Student: The starting design is a nanobody: EVQLVESGGGLVQPGGSLRLSCAASGRTFSIVAMAWFRQAPGQEREFVAGIYWFSERTLYADSVRGRFTNSRDNSKNTLYLQMNSLRAEDTAVYYCAAVTLSNPETFNPDNLPAYWGQGTLVTVSS
Its target is a DUF4325 domain-containing protein from Capnocytophaga: METKKQHLIVKNIIDSDLAVSSDDGKKVYQAIVEALRRENIVELDFQGITIVITAFLNMAIGKLYQDFKGDFLNLHLKLVNVDDKDKALFKMVATYAKEYFANQEAFEQAVEEIL

Predicted structure:
């Protein structure tokens, strides 16, 4: 089956210009996972989004590292029209989520020893 | 650098309900878990409920399971503790804690900094 590009517009998925909730993040996550499991390349388009916060990004982007390896995501998920002011936040969310899921059992054991 | 502010404590009758809030600010992208603890007078601080930030998996102490529920605000970095069927033994100062990952490039389970709020008092009395 031929690899296809799928263009997902965040504003259309969440029906808002504010990417600020975990629930909306989950909607985006689900759309990405569906497309990636069909082996499509996903362009995730942030056109028209005015505010992005960690609550949204942890669910939309960070959670993907639970299901997919970073090398796979680097090749198959492309973020477009991300405002320059938000690029550092996107990078931090992805970096922290990747490290967390790569070591999840050890992190959770260590957290429970603190708790 | 994470700051936590608890609110929602107060006086409630046995069998009543109360909802605590913990608002996180600062480097919230580094949070990997958040939890509620409580400390009654003359007692050691004890774990009440926790949540892993990315997976949203929740943990409860046996003494509160089925009565207390953790949840997150969809639009804020805020952790809630819904406390139902309250008992006199639930009387305590309730603290919010956040466990963070200080360096995403180097995993170190012995260096997971925790940040604590100032606490909010819950009194269950008739």
């Amino acid at each position: 089956m031929e690899t296809k590009k799928q263009h997902l517009i965040v504003k259309n998925i969440i029906d808002s210009d504010l990417a600020v909730s975990s629930d909306d993040g989950k909607k985006v996550y689900q759309a990405i996972v569906e497309a990636l499991r069909r082996e499509n390349i996903v362009e995730l388009d942030f056109q028209g989004i005015t505010i992005v916060i960690t609550a949204f990004l942890n669910m939309a982007i960070g959670k993907l590292y639970q299901d997919f390896k970073g090398d796979f995501l680097n090749l198959h998920l492309k973020l477009v029209n991300v405002d320059d002011k938000d690029k550092a936040l996107f990078k931090m969310v992805a970096t922290y989520a990747k490290e967390y899921f790569a070591n999840q059992e050890a992190f959770e054991q260590a957290v429970e020893e603190i708790l | 650098e994470v700051q936590l502010v608890e609110s929602g404590g107060g006086l409630v009758q046995p069998g009543g309900s109360l909802r605590l809030s913990c608002a996180a600010s600062g480097r919230t992208f580094s949070i990997v878990a958040m939890a509620w603890f409580r400390q009654a007078p003359g007692q050691e601080r004890e774990f009440v409920a926790g949540i892993y930030w990315f997976s949203e998996r929740t943990l409860y102490a046996d003494s509160v399971r089925g009565r207390f529920t953790n949840s997150r605000d969809n639009s804020k970095n805020t952790l809630y503790l819904q406390m139902n069927s309250l008992r006199a033994e639930d009387t305590a100062v309730y603290y919010c804690a956040a466990v963070t990952l200080s360096n995403p490039e180097t995993f170190n389970p012995d260096n997971l900094p925790a940040y604590w709020g100032q606490g909010t008092l819950v009194t269950v009395s008739s």
How does the binder sit?

Tutor: Mostly against helices. CDR1 meets target M92 and Y96, CDR2 forms salt bridges with target K26, E108 and E112, and CDR3 lies along the target from T95 to I114. Numbering is sequential along each chain, not an antibody scheme. All structures and effects here are computed, with no experimental confirmation.

Student: Take binder replacements Y52S and S102T. Y52 packs against target E108 and V111 and hydrogen-bonds to E112 and the E108 backbone; binder S102 grazes target Y96. Is the effect enhancing, neutral or detrimental?

Tutor: Detrimental, by prediction. The mutant cannot be placed reliably, so lost ring packing is only a possible cause.

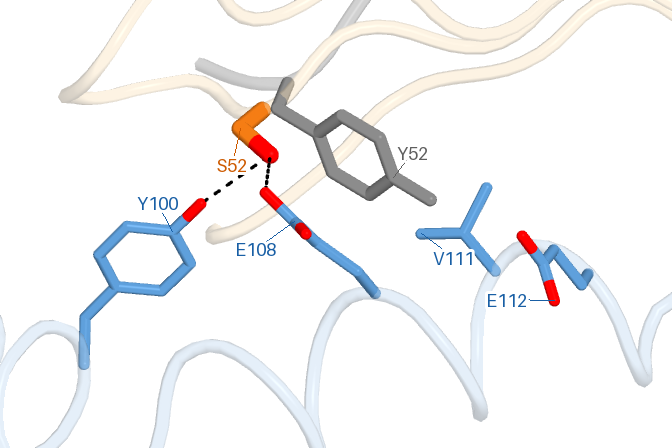
Y52S beside target Y100, E108, V111 and E112, with the old side chain gray, the new orange and target residues blue. These views use one predicted model apiece and draw its polar contacts as dashes; the description keeps to bonds found in a majority of the models.

Student: F29R and F107I change binder rings that rest on target M92 and Y96, and on target E99, N103, A106 and F107, respectively. Should this mutant bind worse than the start?

Tutor: Yes, worse is the prediction. Its pose is uncertain, but a charge may suit position 29's greasy surroundings poorly.

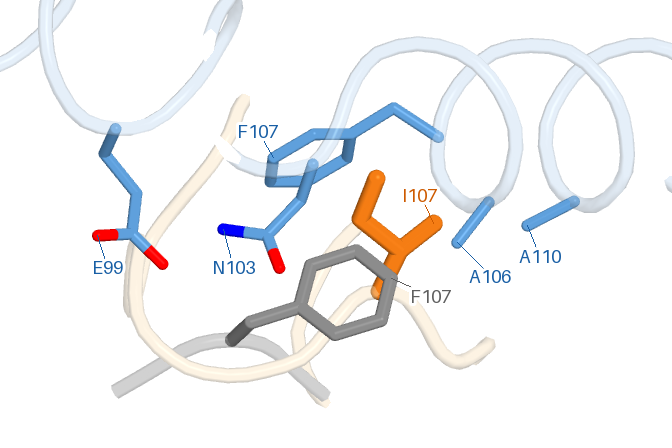
F107I laid onto the earlier pose, with target E99, N103, A106, F107 and A110.

Student: Binder W53 skims target N58 and M59, and binder N111 has no lasting contact. Is W53F with N111D bad news?

Tutor: Neither good nor bad for predicted binding, so the start stays. No dependable pose emerges, though neither position had much contact to lose.

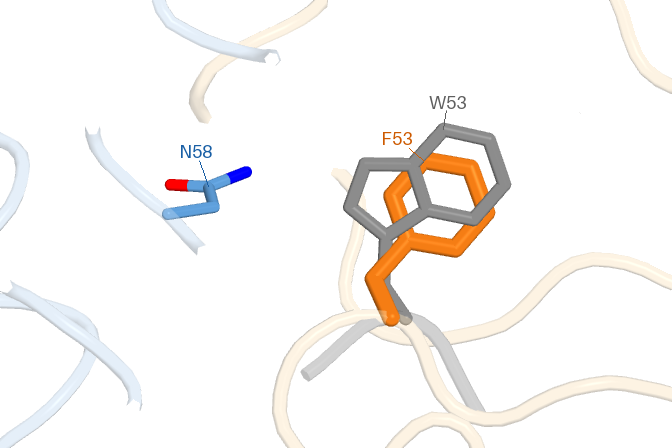
W53F near target N58.

Student: F29Y alters the ring on target M92 and Y96, and S55F a serine brushing target Q66, Y100, Q104 and E108. Plainly, do they help or harm?

Tutor: Neither, really, as modelled. The placement is too uncertain to explain why, and neither is kept.

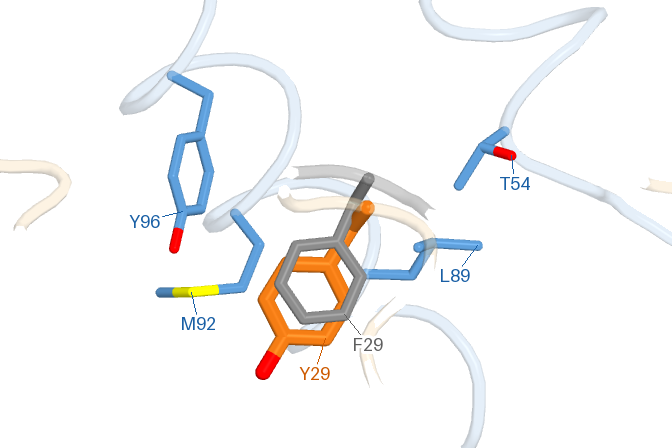
F29Y among target T54, L89, M92 and Y96.

Student: Classify Y52D with L101P. The tyrosine meets target E108, V111 and E112, the leucine target Y96, E99 and F107.

Tutor: Detrimental to predicted affinity. Without a trustworthy pose, I can only infer that aspartate repels the glutamates or proline distorts CDR3.

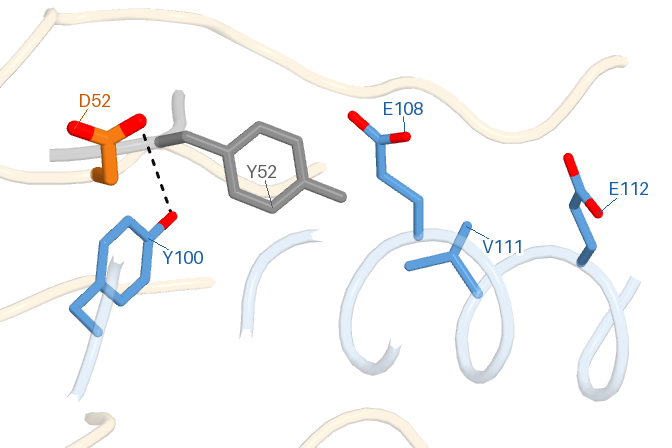
Y52D beside target Y100, E108, V111 and E112.

Student: Y52F removes the hydroxyl from that same hydrogen-bonding tyrosine, while F54Y adds one to the ring against target N58, A97, Y100 and F101. Should binding be worse?

Tutor: No, it is predicted to be far better, making this the best design so far. Binder F52 packs against target E108, V111 and E112, and binder Y54 adds target G62. Elsewhere, binder F29 gains target V93, while binder N77 loses its hydrogen bond to target T54, among other shifts. Position 52 seems to need its ring more than its hydroxyl, but neither replacement earns separate credit.

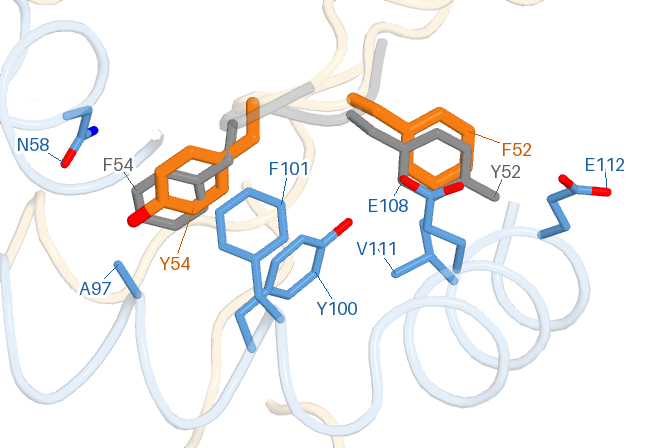
F54Y and Y52F with target N58, A97, Y100, F101, E108, V111 and E112.

Student: On that design, binder F29 touches target M92, V93 and Y96, and binder P109 touches target A106 and F107. Are F29T and P109L bad news?

Tutor: Yes, very bad news for predicted binding. The new contacts are unclear; threonine may be too small, or the loop may need proline's stiffness.

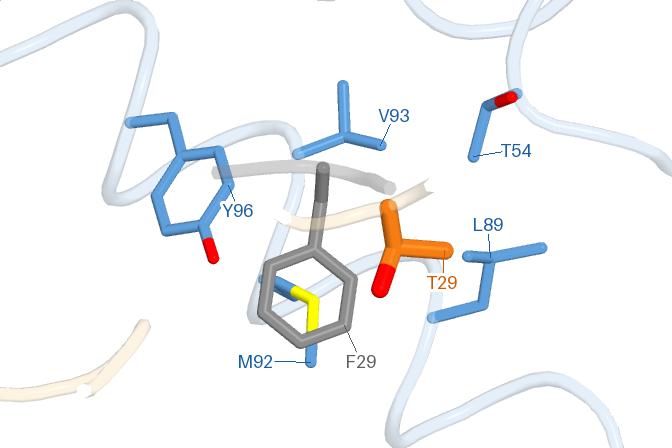
F29T among target T54, L89, M92, V93 and Y96.

Student: Do W53L and F107L help or harm? The tryptophan grazes target N58 and M59; the phenylalanine lies on target Y96, E99 and F107.

Tutor: They help predicted binding, and both carry forward. Binder L53 settles against target N58, and binder L107 retains target E99 and F107. Leucine may fit more easily than a bulky ring at either site.

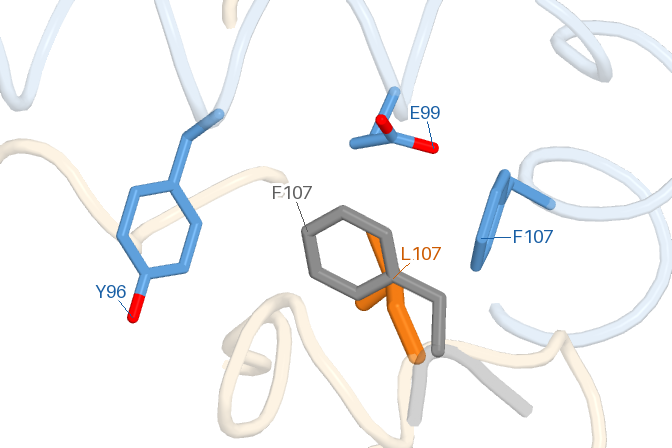
Binder F107L beside target Y96, E99 and F107.

Student: Classify F29W with P113K. The phenylalanine sits against target M92, V93 and Y96; the proline has no stable partner.

Tutor: Strongly detrimental, as computed, with no reliable pose. Either tryptophan's bulk or a changed CDR3 shape could be responsible.

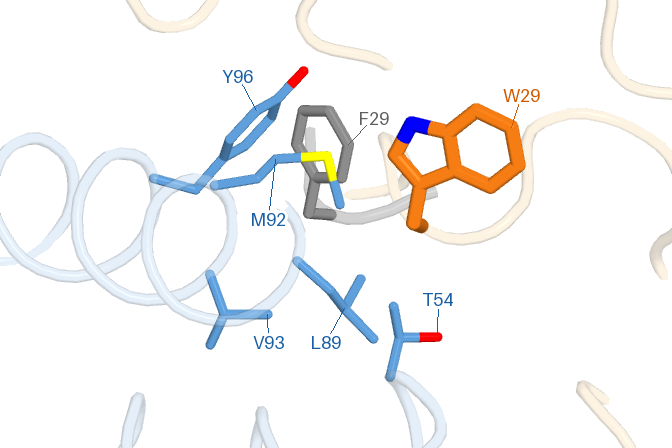
F29W among target T54, L89, M92, V93 and Y96.

Student: Binder L101 contacts target Y96, Y100 and F107, while binder T106 makes no steady contact. Should L101T with T106G bind worse than the best design so far?

Tutor: Yes, it is expected to. Binder T101 keeps target Y96 and F107 but loses Y100. A short polar side chain probably covers these aromatics poorly, and glycine may loosen the loop.

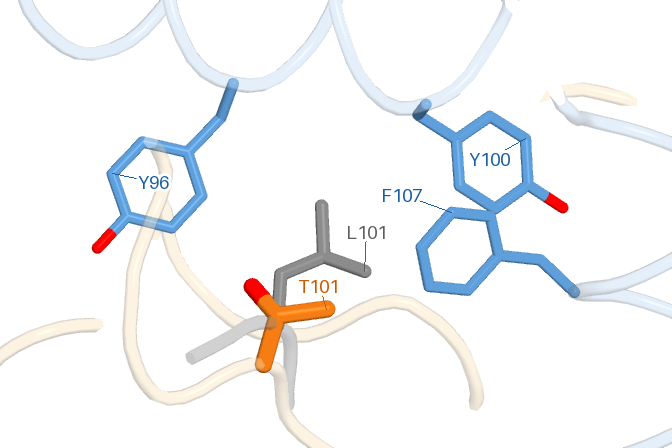
L101T with target Y96, Y100 and F107.

Student: Are A33T and P109A bad news? The alanine just reaches target V111, and the proline rests on target A106 and F107.

Tutor: Yes, predicted binding falls sharply. Binder T33 packs against target V111, but binder A109 has no steady contact, and binder E56 and V99 lose target M59 and I114, respectively. Crowding at 33 or losing the proline could shift the fit.

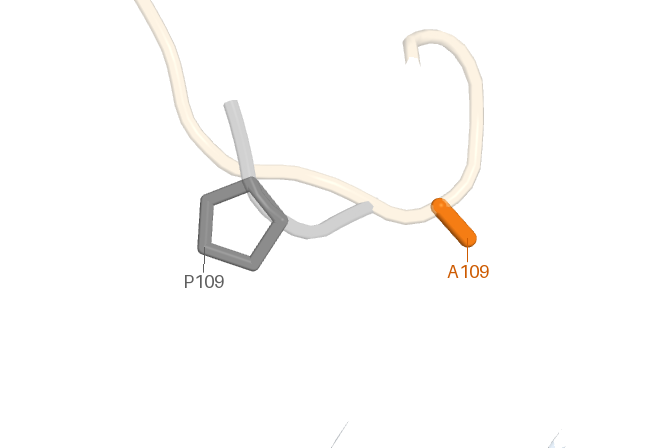
P109A, with the old binder laid onto the new pose and no target residue close enough to draw.

Student: Do F29L and L112E help or harm? Binder F29 meets target M92, V93 and Y96; binder L112 meets target F107, A110, V111 and I114.

Tutor: They harm modelled binding greatly. Binder L29 touches target T54, M92 and Y96, binder E112 only brushes target I114, and binder R27 and S30 lose target Y96. A charge on that hydrophobic patch is probably costly, though the smaller residue at 29 may matter too.

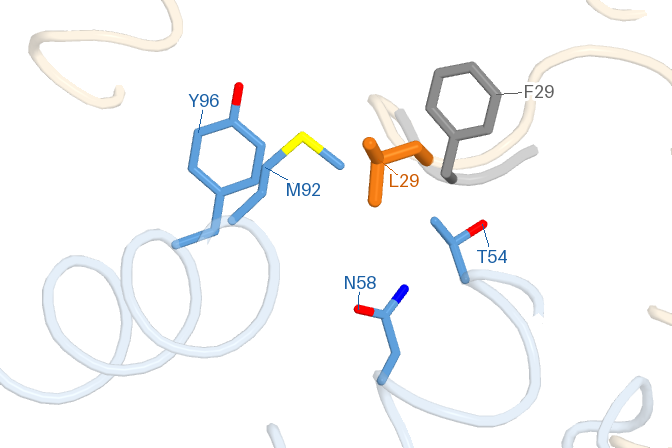
F29L, with the old binder laid onto the new pose, beside target T54, N58, M92 and Y96.

Student: Classify S102D with L112V. The serine skims target Y96, and the leucine covers that same patch.

Tutor: Detrimental in the prediction. Binder D102 gains a backbone hydrogen bond with target Y96, but binder V112 loses target A110 and V111. Valine may lack the reach.

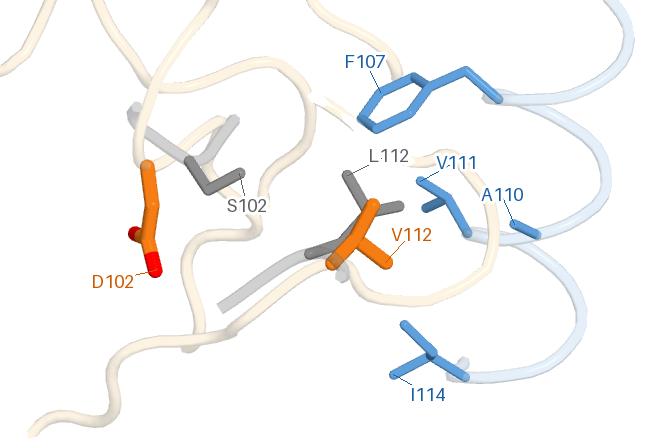
L112V and S102D with target F107, A110, V111 and I114.

Student: Should L53R with L101F bind worse? Binder L53 leans on target N58, and binder L101 on target Y96, Y100 and F107.

Tutor: Yes, far worse, by prediction. There is no dependable pose to explain it, although either larger side chain might crowd the interface.

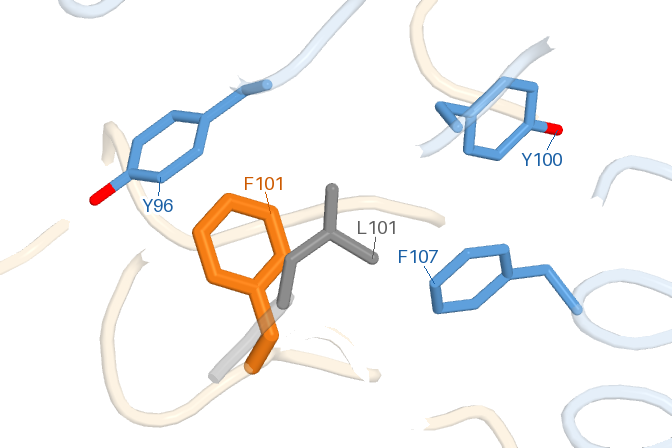
L101F with target Y96, Y100 and F107.

Student: Is F29L with Y54S bad news? Binder F29 contacts target M92, V93 and Y96, and binder Y54 contacts target N58, G62, Y100 and F101.

Tutor: Yes, very bad for computed binding. The placement is unresolved, but removing both rings plausibly sacrifices much packing.

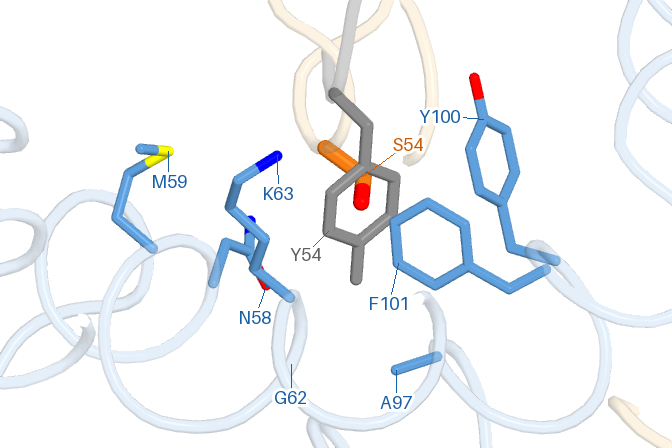
Y54S among target N58, M59, G62, K63, A97, Y100 and F101.

Student: Does the same F29L help or harm alongside R57K? The arginine forms salt bridges with target E108 and E112.

Tutor: The pair harms predicted binding severely. Binder K57 bridges only to target E112, and binder L29 trades target M92 and V93 for T54 and L89. Lysine may not span both glutamates as arginine does. Every F29L mutant fares badly, which casts suspicion on leucine without isolating it.

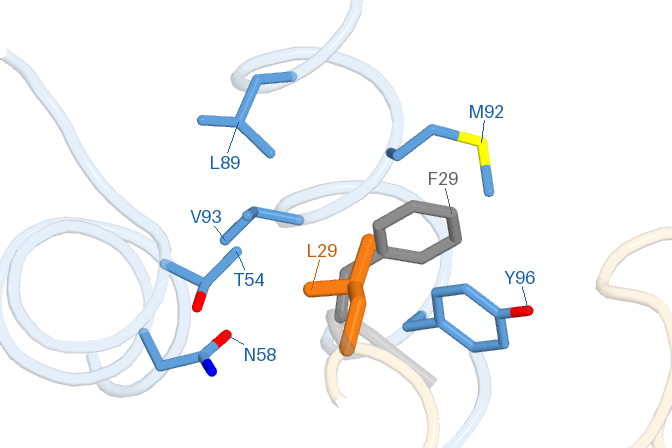
F29L among target T54, N58, L89, M92, V93 and Y96.

Student: Classify F29W with A114L. The phenylalanine lies on target M92, V93 and Y96; the alanine has no regular contact.

Tutor: Enhancing, as predicted, so both are kept. Binder W29 holds those contacts and adds target L89, while binder L114 reaches target I114. Both plausibly bury more hydrophobic surface. The earlier F29W loss may therefore owe more to P113K.

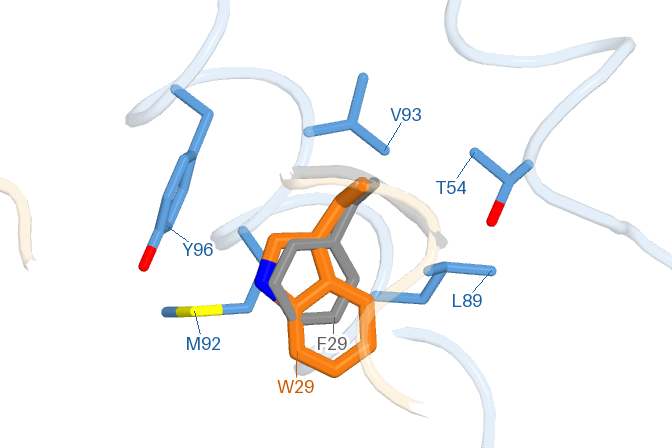
F29W among target T54, L89, M92, V93 and Y96.

Student: Binder S102 and N108 lightly touch target Y96 and F107, respectively. Should S102G with N108G bind worse than the best design so far?

Tutor: No, about the same is predicted, and neither is kept. Binder G102 makes a backbone hydrogen bond with target Y96, binder G108 still grazes target F107, and binder P104 loses target T95. Small gains and losses may cancel.

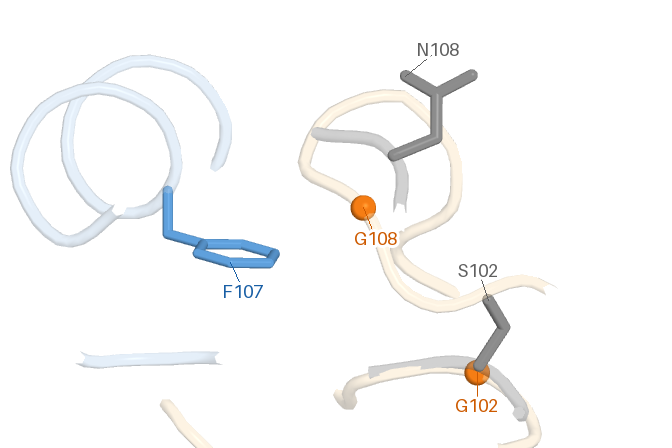
S102G and N108G with target F107.

Student: Which design is best overall?

Tutor: The one carrying F29W, Y52F, W53L, F54Y, F107L and A114L: EVQLVESGGGLVQPGGSLRLSCAASGRTWSIVAMAWFRQAPGQEREFVAGIFLYSERTLYADSVRGRFTNSRDNSKNTLYLQMNSLRAEDTAVYYCAAVTLSNPETLNPDNLPLYWGQGTLVTVSS
It is predicted to bind far better than the start, with moderate confidence in its interface.

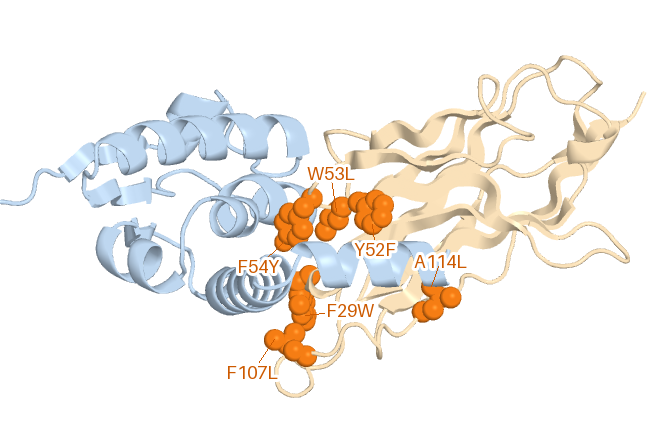
The final complex, target pale blue and binder pale orange, with side chains that differ from the start as orange spheres.

Student: What does this target want from a binder?

Tutor: The predictions favor aromatics at binder positions 29, 52 and 54: tryptophan against target L89, M92, V93 and Y96, phenylalanine against V111, and tyrosine against Y100 and F101. They favor binder leucines at 53, 101, 107, 112 and 114, with binder P109 on target A106 and F107, and binder R57 bridging target E108 and E112. Since replacements come in pairs, each preference is an inference. Avoid shrinking those rings, shortening binder L101 or L112, replacing binder P109 or P113, or putting charge on the hydrophobic patches.